Engineer: The target is a CYTH domain-containing protein.

Target sequence: MSENIEREIKISLTKEQYNTAEKLFQWGKIIEQTNFYYIPQQDTGMTSIRVRQIGEKYFLQLKAPISENGALHVKKEYEQQLDSLPKKLTAQELSKLVGRDFPAADLTGSLHTQRKLCTDFDHVEICLDKSEYLGLTDYELELEYTADYPEKPLEILKNAGITQGEAVIGKYARFMERAKKLGKC

Starting minibinder sequence: QDIDDTFNYISEAYEQSEPDPEIGRMMEELRALMAGRKDDPDRDRRIRELMYAIKQKRAENRHLRR

Predicted complex (target, then binder):
């Protein structure tokens, strides 16, 4: 089975840049999603443990890094659809999914995202996200590409004053930093 | 924008994807439009609209599960 290789550019946005980005591309329907984050009872090396809700569907998702080398990141993903949102993910359930001994994980909180998708550029998917969690709102763009570097949409963004800045950490990491500052974990 | 390049991209992605009946129906429509009369002034517009719908549905399916 072939691995899923993701090449992704993340750009953190101010609110004003988000408003600008809304006008730059043709956006599809808003996808309303809620990530419910879980903290494992022991360190596992996972970069995300969550149940994602979209509509009435729940998806248990775990992500593990395999390697990081320059701009290329390889990660292993585990997924299972659930009937409902559990307060605790048991060690037995997670071990079965991951295929090795894995600790239980406890629900810690949630992050809600409104996501829009632009597919106007072949081999590129652009996500515009507005996320709300723990009293914060933040905004980001993600450009996923499977072929050549996405110069065209990046040039459009640059001409509008939106460029790659500092490294952007993921939603799970941002949620955990905020929770720590509030004394909730 | 090259219609043939985008059609090739969409066709390859469809052949490598999990089946989706709505995308399958749209692909059948797209193939029919691609084979039809090239002097129809609405042909290219219809093709572009259908390509957009296919790409959007495919992206939505990916993000519902990822």
């Amino acid at each position: 089975m072939s691995e899923n290789i993701e090449r992704e550019i993340k750009i953190s946005l101010t609110k004003e840049q988000y408003n600008t980005a809304e006008k730059l591309f043709q956006w599809g329907k808003i996808i309303e999603q809620t990530n419910f984050y879980y903290i494992p009872q022991q360190d596992t090396g996972m970069t995300s443990i969550r149940v994602r809700q979209i509509g009435e569907k729940y998806f248990l998702q775990l992500k593990a890094p395999i390697s990081e080398n320059g701009a290329l990141h390889v990660k292993k993903e585990y997924e299972q659809q659930l009937d409902s949102l559990p307060k605790k993910l048991t060690a037995q359930e997670l071990s079965k999914l991951v295929g090795r001994d894995f600790p239980a994980a406890d629900l810690t909180g949630s992050l809600h995202t409104q996501r829009k998708l632009c597919t106007d550029f072949d081999h590129v998917e652009i996500c515009l996200d507005k996320s709300e969690y723990l009293g914060l709102t933040d905004y980001e763009l993600e450009l996923e590409y499977t072929a050549d570097y996405p110069e065209k949409p990046l040039e459009i963004l640059k001409n509008a004053g939106i460029t790659q800045g500092e490294a952007v950490i993921g939603k799970y990491a941002r949620f955990m930093e905020r929770a720590k500052k509030l004394g909730k974990c | 924008q090259d219609i043939d390049d985008t059609f090739n991209y969409i066709s390859e992605a469809y052949e490598q994807s999990e089946p989706d009946p709505e995308i399958g129906r749209m692909m059948e429509e797209l193939r029919a439009l691609m084979a039809g009369r090239k002097d129809d002034p609405d042909r290219d517009r219809r093709i572009r609209e259908l390509m957009y719908a296919i790409k959007q549905k495919r992206a939505e399916n990916r993000h519902l599960r990822r």

Analyst: All structures and binding effects here are computational predictions, not experimental measurements.

Engineer: What does R62K do, in the binder's third helix?

Analyst: The modelled interaction is essentially unchanged. Binder Arg62 forms salt bridges with the target's Glu125 and Glu144, and lysine keeps those partners. Either positive side chain seems to suit this acidic patch. The starting design remains the best design so far.

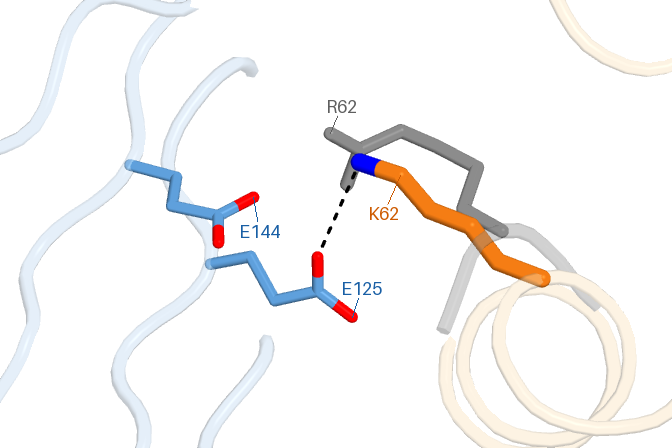
R62K beside target Glu125 and Glu144, with the old side chain gray, the new one orange and the target's residues blue. These views use one predicted model apiece and draw its polar contacts as dashes; the text goes by what most predictions agree on, which may be fewer bonds.

Engineer: And R58P, a turn earlier in that helix?

Analyst: The predicted interaction gets weaker, so the edit is dropped. Binder Arg58 only grazes target Glu125, and proline makes no lasting contact, although binder Lys55 gains a hydrogen bond to the backbone of target Asp120. Proline lacks the amide hydrogen that a helix relies on, so the cost may come from disturbing the helix that carries most of the interface.

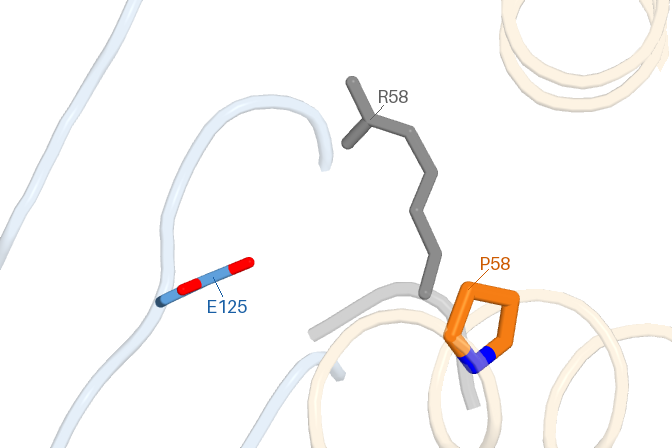
R58P, shown with target Glu125.

Engineer: What about R45K+Y52H, both in the third helix?

Analyst: That weakens the modelled interaction, and neither edit is kept. Binder position 45 has no stable contact with the target as arginine or lysine. Binder Tyr52 rests against target Gln26, whereas the smaller histidine only brushes target Thr119 and Asp120. The backbone of binder Arg66 also trades a hydrogen bond to target Arg52 for one to Gln61. Lost tyrosine packing is a plausible cause, but this variant doesn't separate the edits.

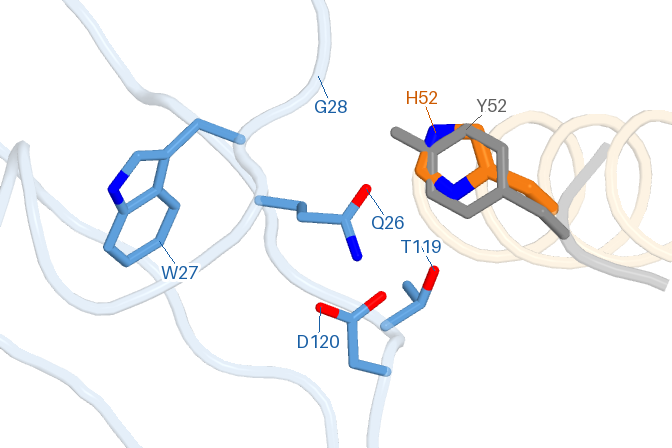
Y52H among target Gln26, Trp27, Gly28, Thr119 and Asp120.

Engineer: How does Y52H+L64M fare, with its second edit near the end of that helix?

Analyst: The modelled interaction comes out weaker. Locally, both edits look reasonable: binder His52 lies against target Asp120 and hydrogen-bonds to it, while Met64 keeps leucine's contact with target Ile54 and also reaches Ile31. But the binder shifts. Its Thr6 and Tyr9 lose their contacts with target Asp122, and its Lys57 comes close to target Lys29, another positive charge. Those costs may outweigh the local gains, and the starting design stays.

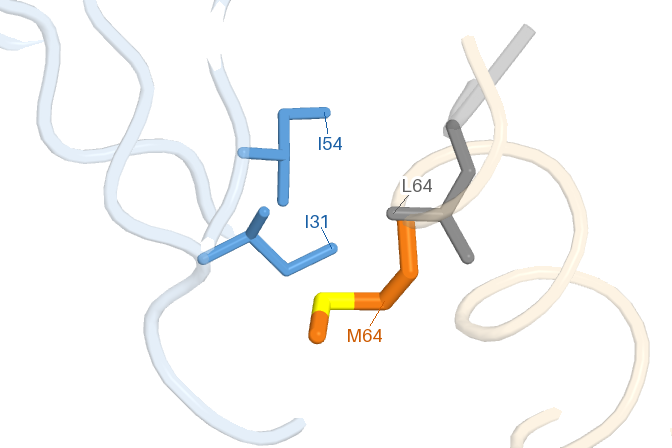
L64M next to target Ile31 and Ile54.

Engineer: What happens with R43Q, early in the third helix?

Analyst: The predicted interaction gets stronger. The edit replaces a positive side chain with a neutral polar one, but neither holds a contact with the target, so the contacts don't explain the gain. This variant becomes the best design so far, and R43Q is carried forward.

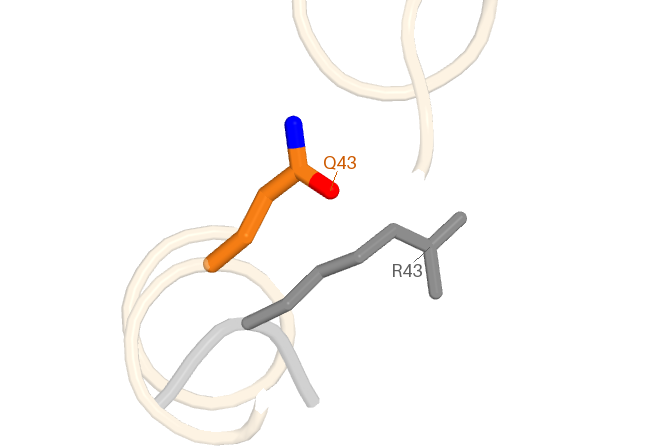
R43Q, with no target residue near enough to be drawn.

Engineer: On that background, what comes of D5A+K55I, in the first and third helices?

Analyst: The modelled interaction is far weaker, and the binder can no longer be placed reliably. Beforehand, binder Asp5 only skims target Asp122. Binder Lys55 does more, forming a salt bridge with Asp122, lying against target Thr119 and hydrogen-bonding to its backbone. Isoleucine's side chain offers neither charge nor a hydrogen bond donor, which makes K55I the likelier culprit, though D5A may contribute. Both are discarded.

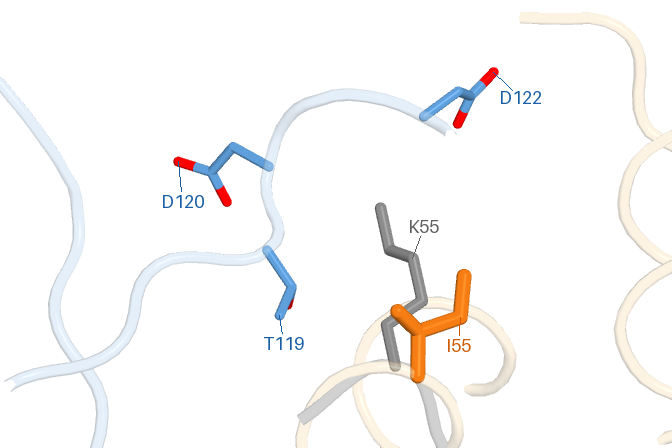
K55I with target Thr119, Asp120 and Asp122.

Engineer: What about E60R+R66D, reversing charges in the third helix and at the binder's tail?

Analyst: The predicted interaction stays about level. Binder Glu60 has a salt bridge with target Lys29; arginine instead hydrogen-bonds to that residue's backbone and leans on target Ile31. In the best design so far, binder Arg66 pairs with target Glu6 and Glu144, while its backbone hydrogen-bonds to target Arg50 and Arg52. Aspartate exchanges all this for a salt bridge with target Lys57. Gains and losses may cancel, and the edits are not adopted.

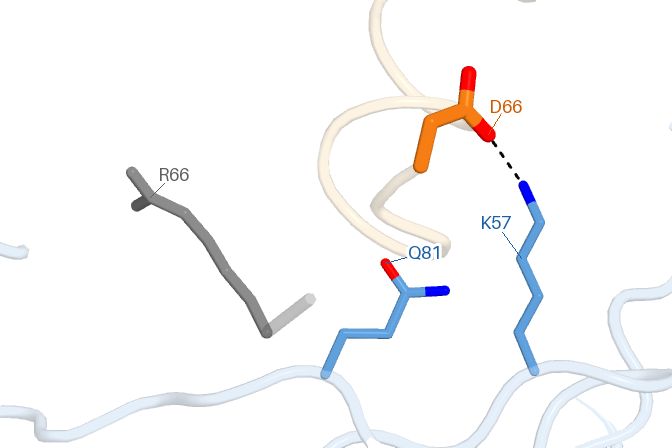
R66D near target Lys57 and Gln81, with the old binder laid onto the new pose.

Engineer: What does T6Y do in the first helix?

Analyst: It makes the modelled interaction much weaker. Binder Thr6 sits against target Asp122 and hydrogen-bonds to it, but with tyrosine no dependable binding arrangement emerges. Tyrosine also has a hydroxyl, but carries it at the far end of a large ring, probably too bulky for this close approach. Thr6 stays.

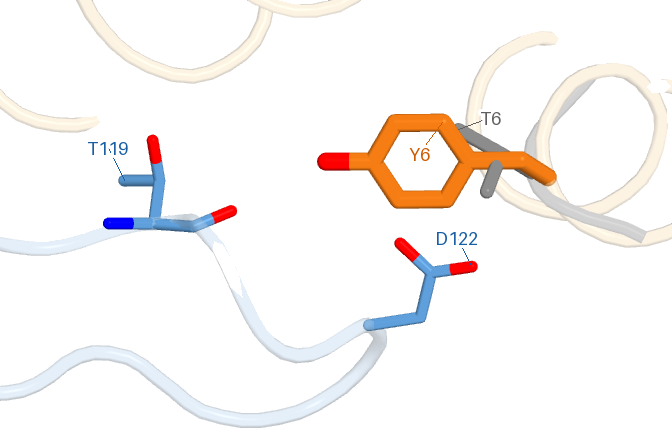
T6Y beside target Thr119 and Asp122, with the variant laid onto the earlier design's pose.

Engineer: And A59L, in the third helix?

Analyst: The predicted interaction weakens sharply, so alanine is retained. Binder Ala59 nestles against target Glu125. Leucine keeps that contact and adds target Leu117 and Thr119, but binder His63 loses its hydrogen bond to Glu125 while coming to rest against target Arg115. The larger side chain may crowd a closely fitted polar site, so touching more of the target need not help.

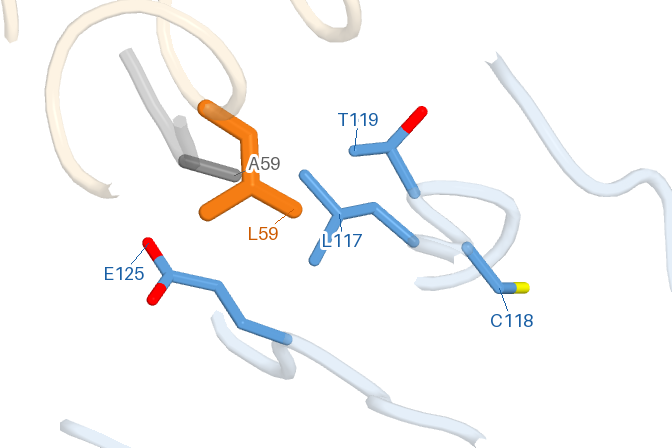
A59L among target Leu117, Cys118, Thr119 and Glu125.

Engineer: How does Y52T+R65D turn out, further along and further back in the same helix?

Analyst: There is little change in the modelled interaction. Threonine at binder position 52 gives up tyrosine's packing with target Gln26 and scarcely reaches Thr119. Binder Arg65 lies against target Glu79 and forms a salt bridge with it, whereas aspartate pairs with target Lys57. Binder Arg66 gains a salt bridge to target Glu77, while binder Glu60 and Leu64 lose their links to target Lys29 and Ile54, respectively. With both charges available nearby, the binder's end seems able to switch partners. Neither edit is kept.

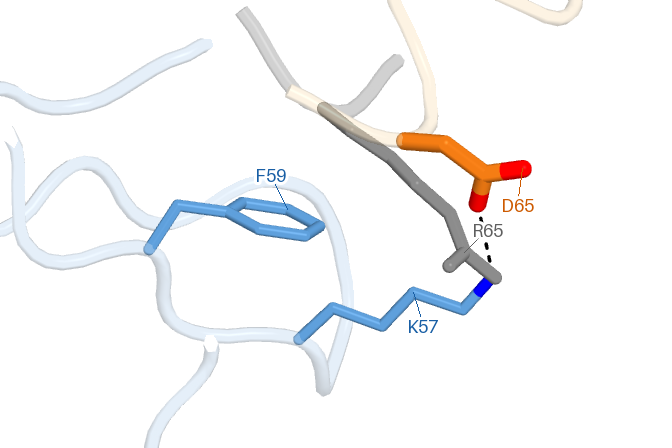
R65D near target Lys57 and Phe59, with the old binder laid onto the new pose.

Engineer: What about Y9H+E60H, putting histidine in the first and third helices?

Analyst: The predicted interaction becomes far weaker, with no trustworthy placement of the binder. In the best design so far, binder Tyr9 lies across target Asp122 and His123 and hydrogen-bonds to the His123 backbone, while binder Glu60 pairs with target Lys29. Histidine has neither tyrosine's reach nor glutamate's negative charge. Either loss could matter, and both edits are set aside.

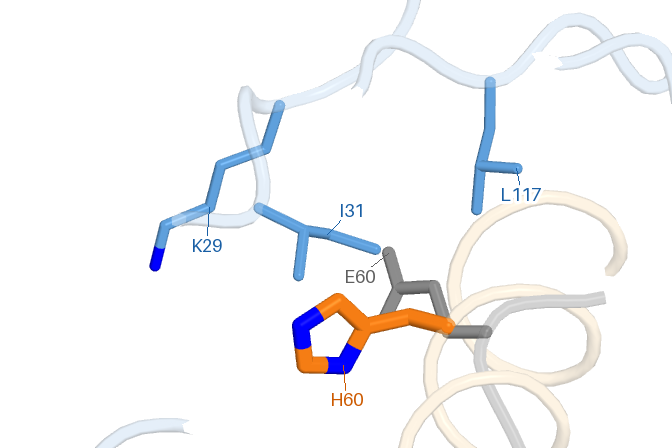
E60H with target Lys29, Ile31 and Leu117.

Engineer: What does G24D do, in the second helix?

Analyst: The modelled interaction is about the same. Neither glycine nor aspartate at this binder position engages the target consistently. Elsewhere, binder Leu64 picks up a contact with target Phe59, without evident benefit. The best design so far still carries only R43Q.

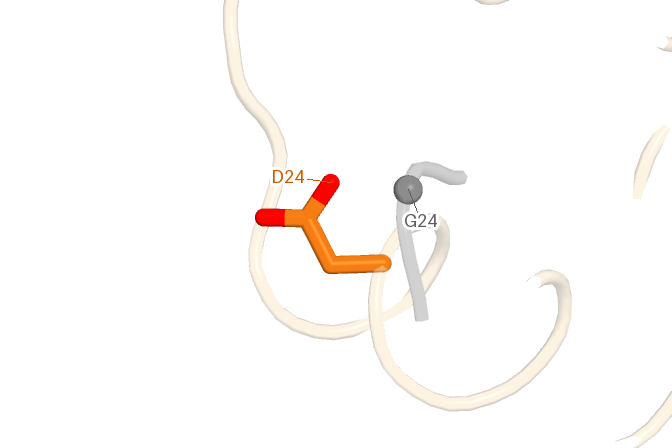
G24D, with no target residue close enough to appear.

Engineer: And R62K+L64M, together near the end of the third helix?

Analyst: The modelled interaction gets stronger, making this the best design so far. Binder Lys62 keeps arginine's packing and salt bridge with target Glu125, and pairs with target Glu6 in place of Glu144. Binder Met64 retains the contact with target Ile54 and extends to Phe59, a hydrophobic surface that plausibly suits its flexible side chain. Binder His63 also settles against target Glu144, and the backbone of binder Arg65 hydrogen-bonds to target Gln61.

R62K alone makes little difference to the starting design, and L64M with Y52H weakens the predicted interaction. The benefit may therefore depend on context, and neither edit can take sole credit. Both are carried forward with R43Q.

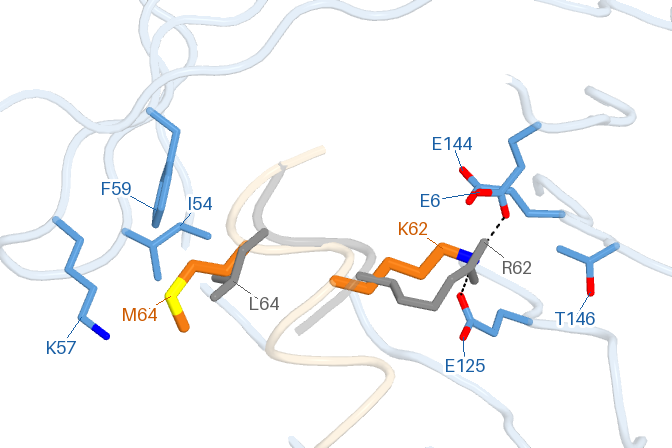
R62K+L64M with target Glu6, Ile54, Lys57, Phe59, Glu125, Glu144 and Thr146.

Engineer: From there, what happens with E28A+Y52H, in the second and third helices?

Analyst: The predicted interaction is weaker, and the pair is dropped. Binder position 28 has no persistent target contact before or after. Binder His52 stays against target Gln26 and adds a hydrogen bond to it, but binder His63 loses its packing with target Glu144. Each variant containing Y52H has fared worse, which casts suspicion on histidine, although it always comes with another edit. Smaller size alone is a doubtful explanation, since the variant with threonine there holds level.

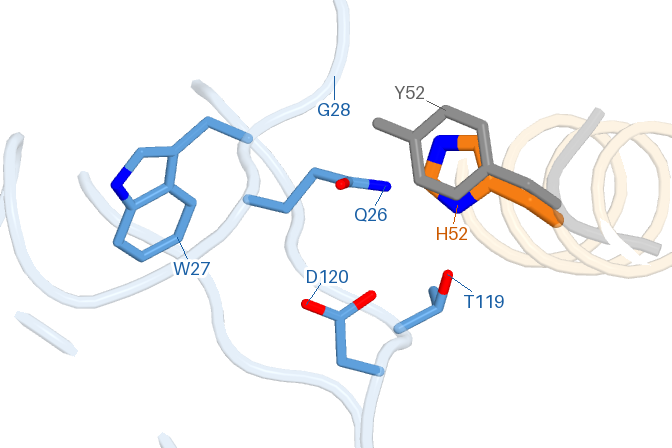
Y52H beside target Gln26, Trp27, Gly28, Thr119 and Asp120.

Engineer: What does Y9Q do on its own, in the first helix?

Analyst: It greatly weakens the modelled interaction. Glutamine makes only glancing contact with target Asp122, losing tyrosine's packing there and on His123, along with the hydrogen bond to the His123 backbone. The losses spread: binder Thr6 loses its hydrogen bond to Asp122, and binder Lys55 and Arg58 lose their salt bridges to target Asp122 and Glu125, respectively. Binder Arg66 does gain contact with target Glu6. The ring seems to help hold its neighbours in position, and Tyr9 stays.

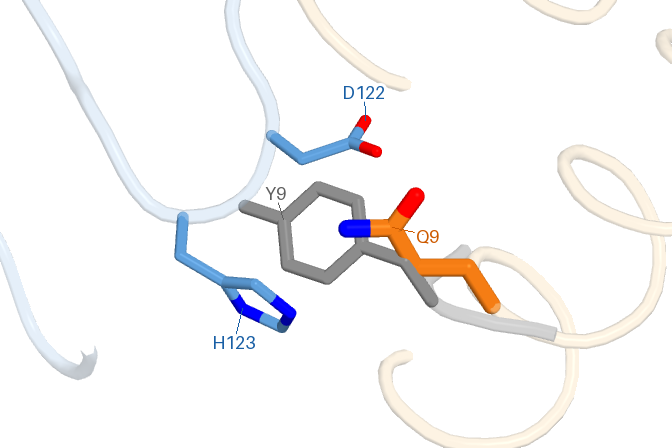
Y9Q at target Asp122 and His123.

Engineer: And Y9M, a hydrophobic side chain at the same position?

Analyst: Again the predicted interaction is much weaker. Methionine still lies against target Asp122, but the His123 contacts disappear. So do the hydrogen bond from binder Thr6 and the salt bridge from binder Lys55 to Asp122, while binder Arg66 gains a salt bridge with target Glu144. Neither a polar amide nor a hydrophobic chain replaces tyrosine, suggesting that this target loop favors a flat ring and a hydroxyl together. The edit is not kept.

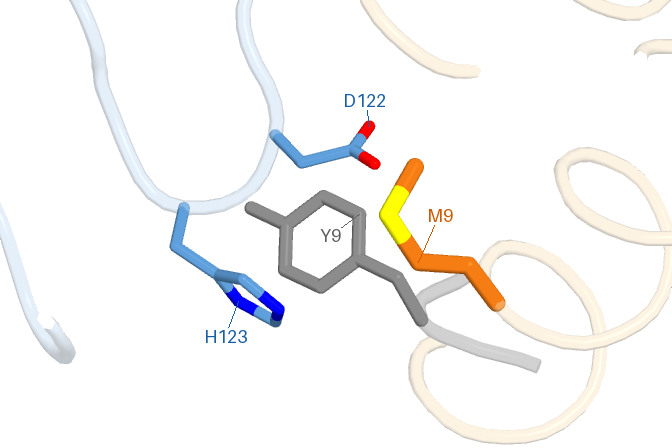
Y9M at target Asp122 and His123.

Engineer: What about D5P+Y52R, in the first and third helices?

Analyst: The modelled interaction gets far weaker. Binder Arg52 looks well placed, keeping the packing with target Gln26, hydrogen-bonding to it and forming a salt bridge with target Asp120. Binder Glu60 also gains contact with target Leu117. However, proline loses Asp5's faint contact with target Asp122, and the binder's Thr6 hydrogen bond and Tyr9 packing to that residue go too. Binder Arg58 loses its salt bridge with target Glu125, and binder Lys57 approaches the like-charged target Lys29. Proline may distort the first helix, or arginine may pull the binder out of position. Neither edit is adopted.

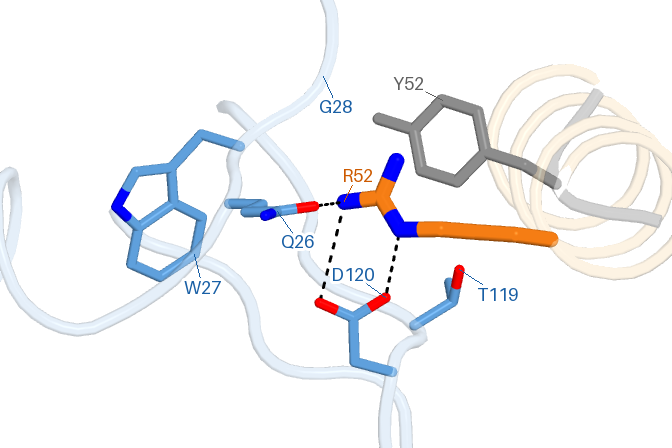
Y52R among target Gln26, Trp27, Gly28, Thr119 and Asp120.

Engineer: How does R58E+R66H do, in the third helix and the tail?

Analyst: The predicted interaction is a great deal weaker, so both arginines stay. Binder Arg58 has a salt bridge with target Glu125, whereas glutamate finds no stable contact and may be repelled. Binder Arg66 pairs with target Glu6 and Glu77 and hydrogen-bonds through its backbone to target Arg50 and Arg52; histidine merely brushes target Phe59 and Gln81. Binder Lys62 loses its salt bridge with Glu6, and binder His63 leaves target Glu144 while gaining a hydrogen bond to target Arg115. Removing positive charge opposite an acidic surface is a likely cause, though each edit's share is unknown.

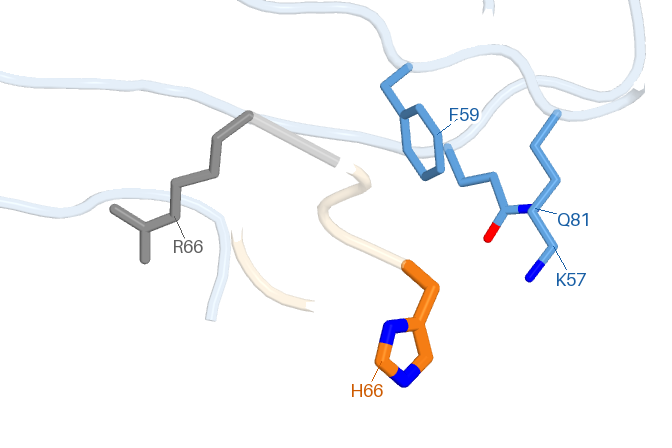
R66H near target Lys57, Phe59 and Gln81, with the old binder laid onto the new pose.

Engineer: Which design is best overall?

Analyst: The one carrying R43Q+R62K+L64M. Its modelled interaction is far stronger than the starting design's, and its interface is predicted with confidence.

Final sequence: QDIDDTFNYISEAYEQSEPDPEIGRMMEELRALMAGRKDDPDQDRRIRELMYAIKQKRAENKHMRR

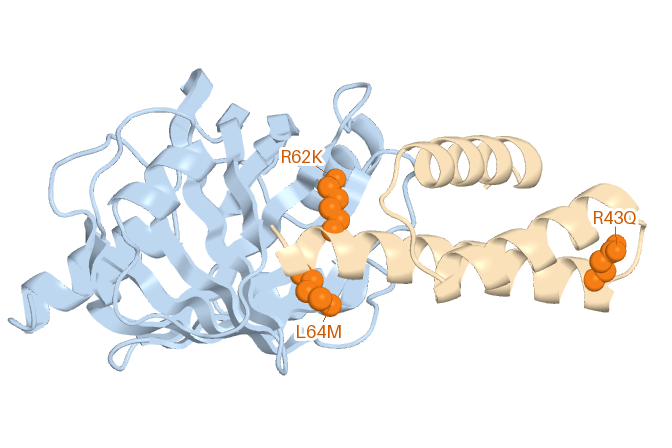
The whole final complex, with the target pale blue, the binder pale orange and the side chains that differ from the start as orange spheres.

Engineer: So what does this target want from a binder?

Analyst: The predictions favor a precise fit around the target loop from Thr119 to His123. On the binder, that means a small hydrogen-bonding side chain at position 6, tyrosine at 9 and probably a positive side chain at 55, all meeting target Asp122. Binder Gln56 hydrogen-bonds to target Thr119 and the Leu117 backbone, though no variant tests it.

Along the target's strands, they favor positive side chains at binder positions 58 and 62 facing the acidic patch around Glu125, a small residue at 59, and His63 placed to hydrogen-bond to that glutamate. The best combination has lysine at 62 with methionine at 64, which covers target Ile54 and Phe59. Glutamine is favored at binder position 43, for reasons the contacts don't reveal. Binder positions 52, 60, 65 and 66 tolerate some paired edits in which new charge partners appear, but without predicted gain.

The predictions argue against bulk at binder positions 6 and 59, replacing Tyr9, and proline in the contacting helices. Less certainly, they disfavor histidine at 52 and negative charge at 58. Above all, they favor preserving the contacts around target Asp122 and Glu125 over adding new ones at their expense.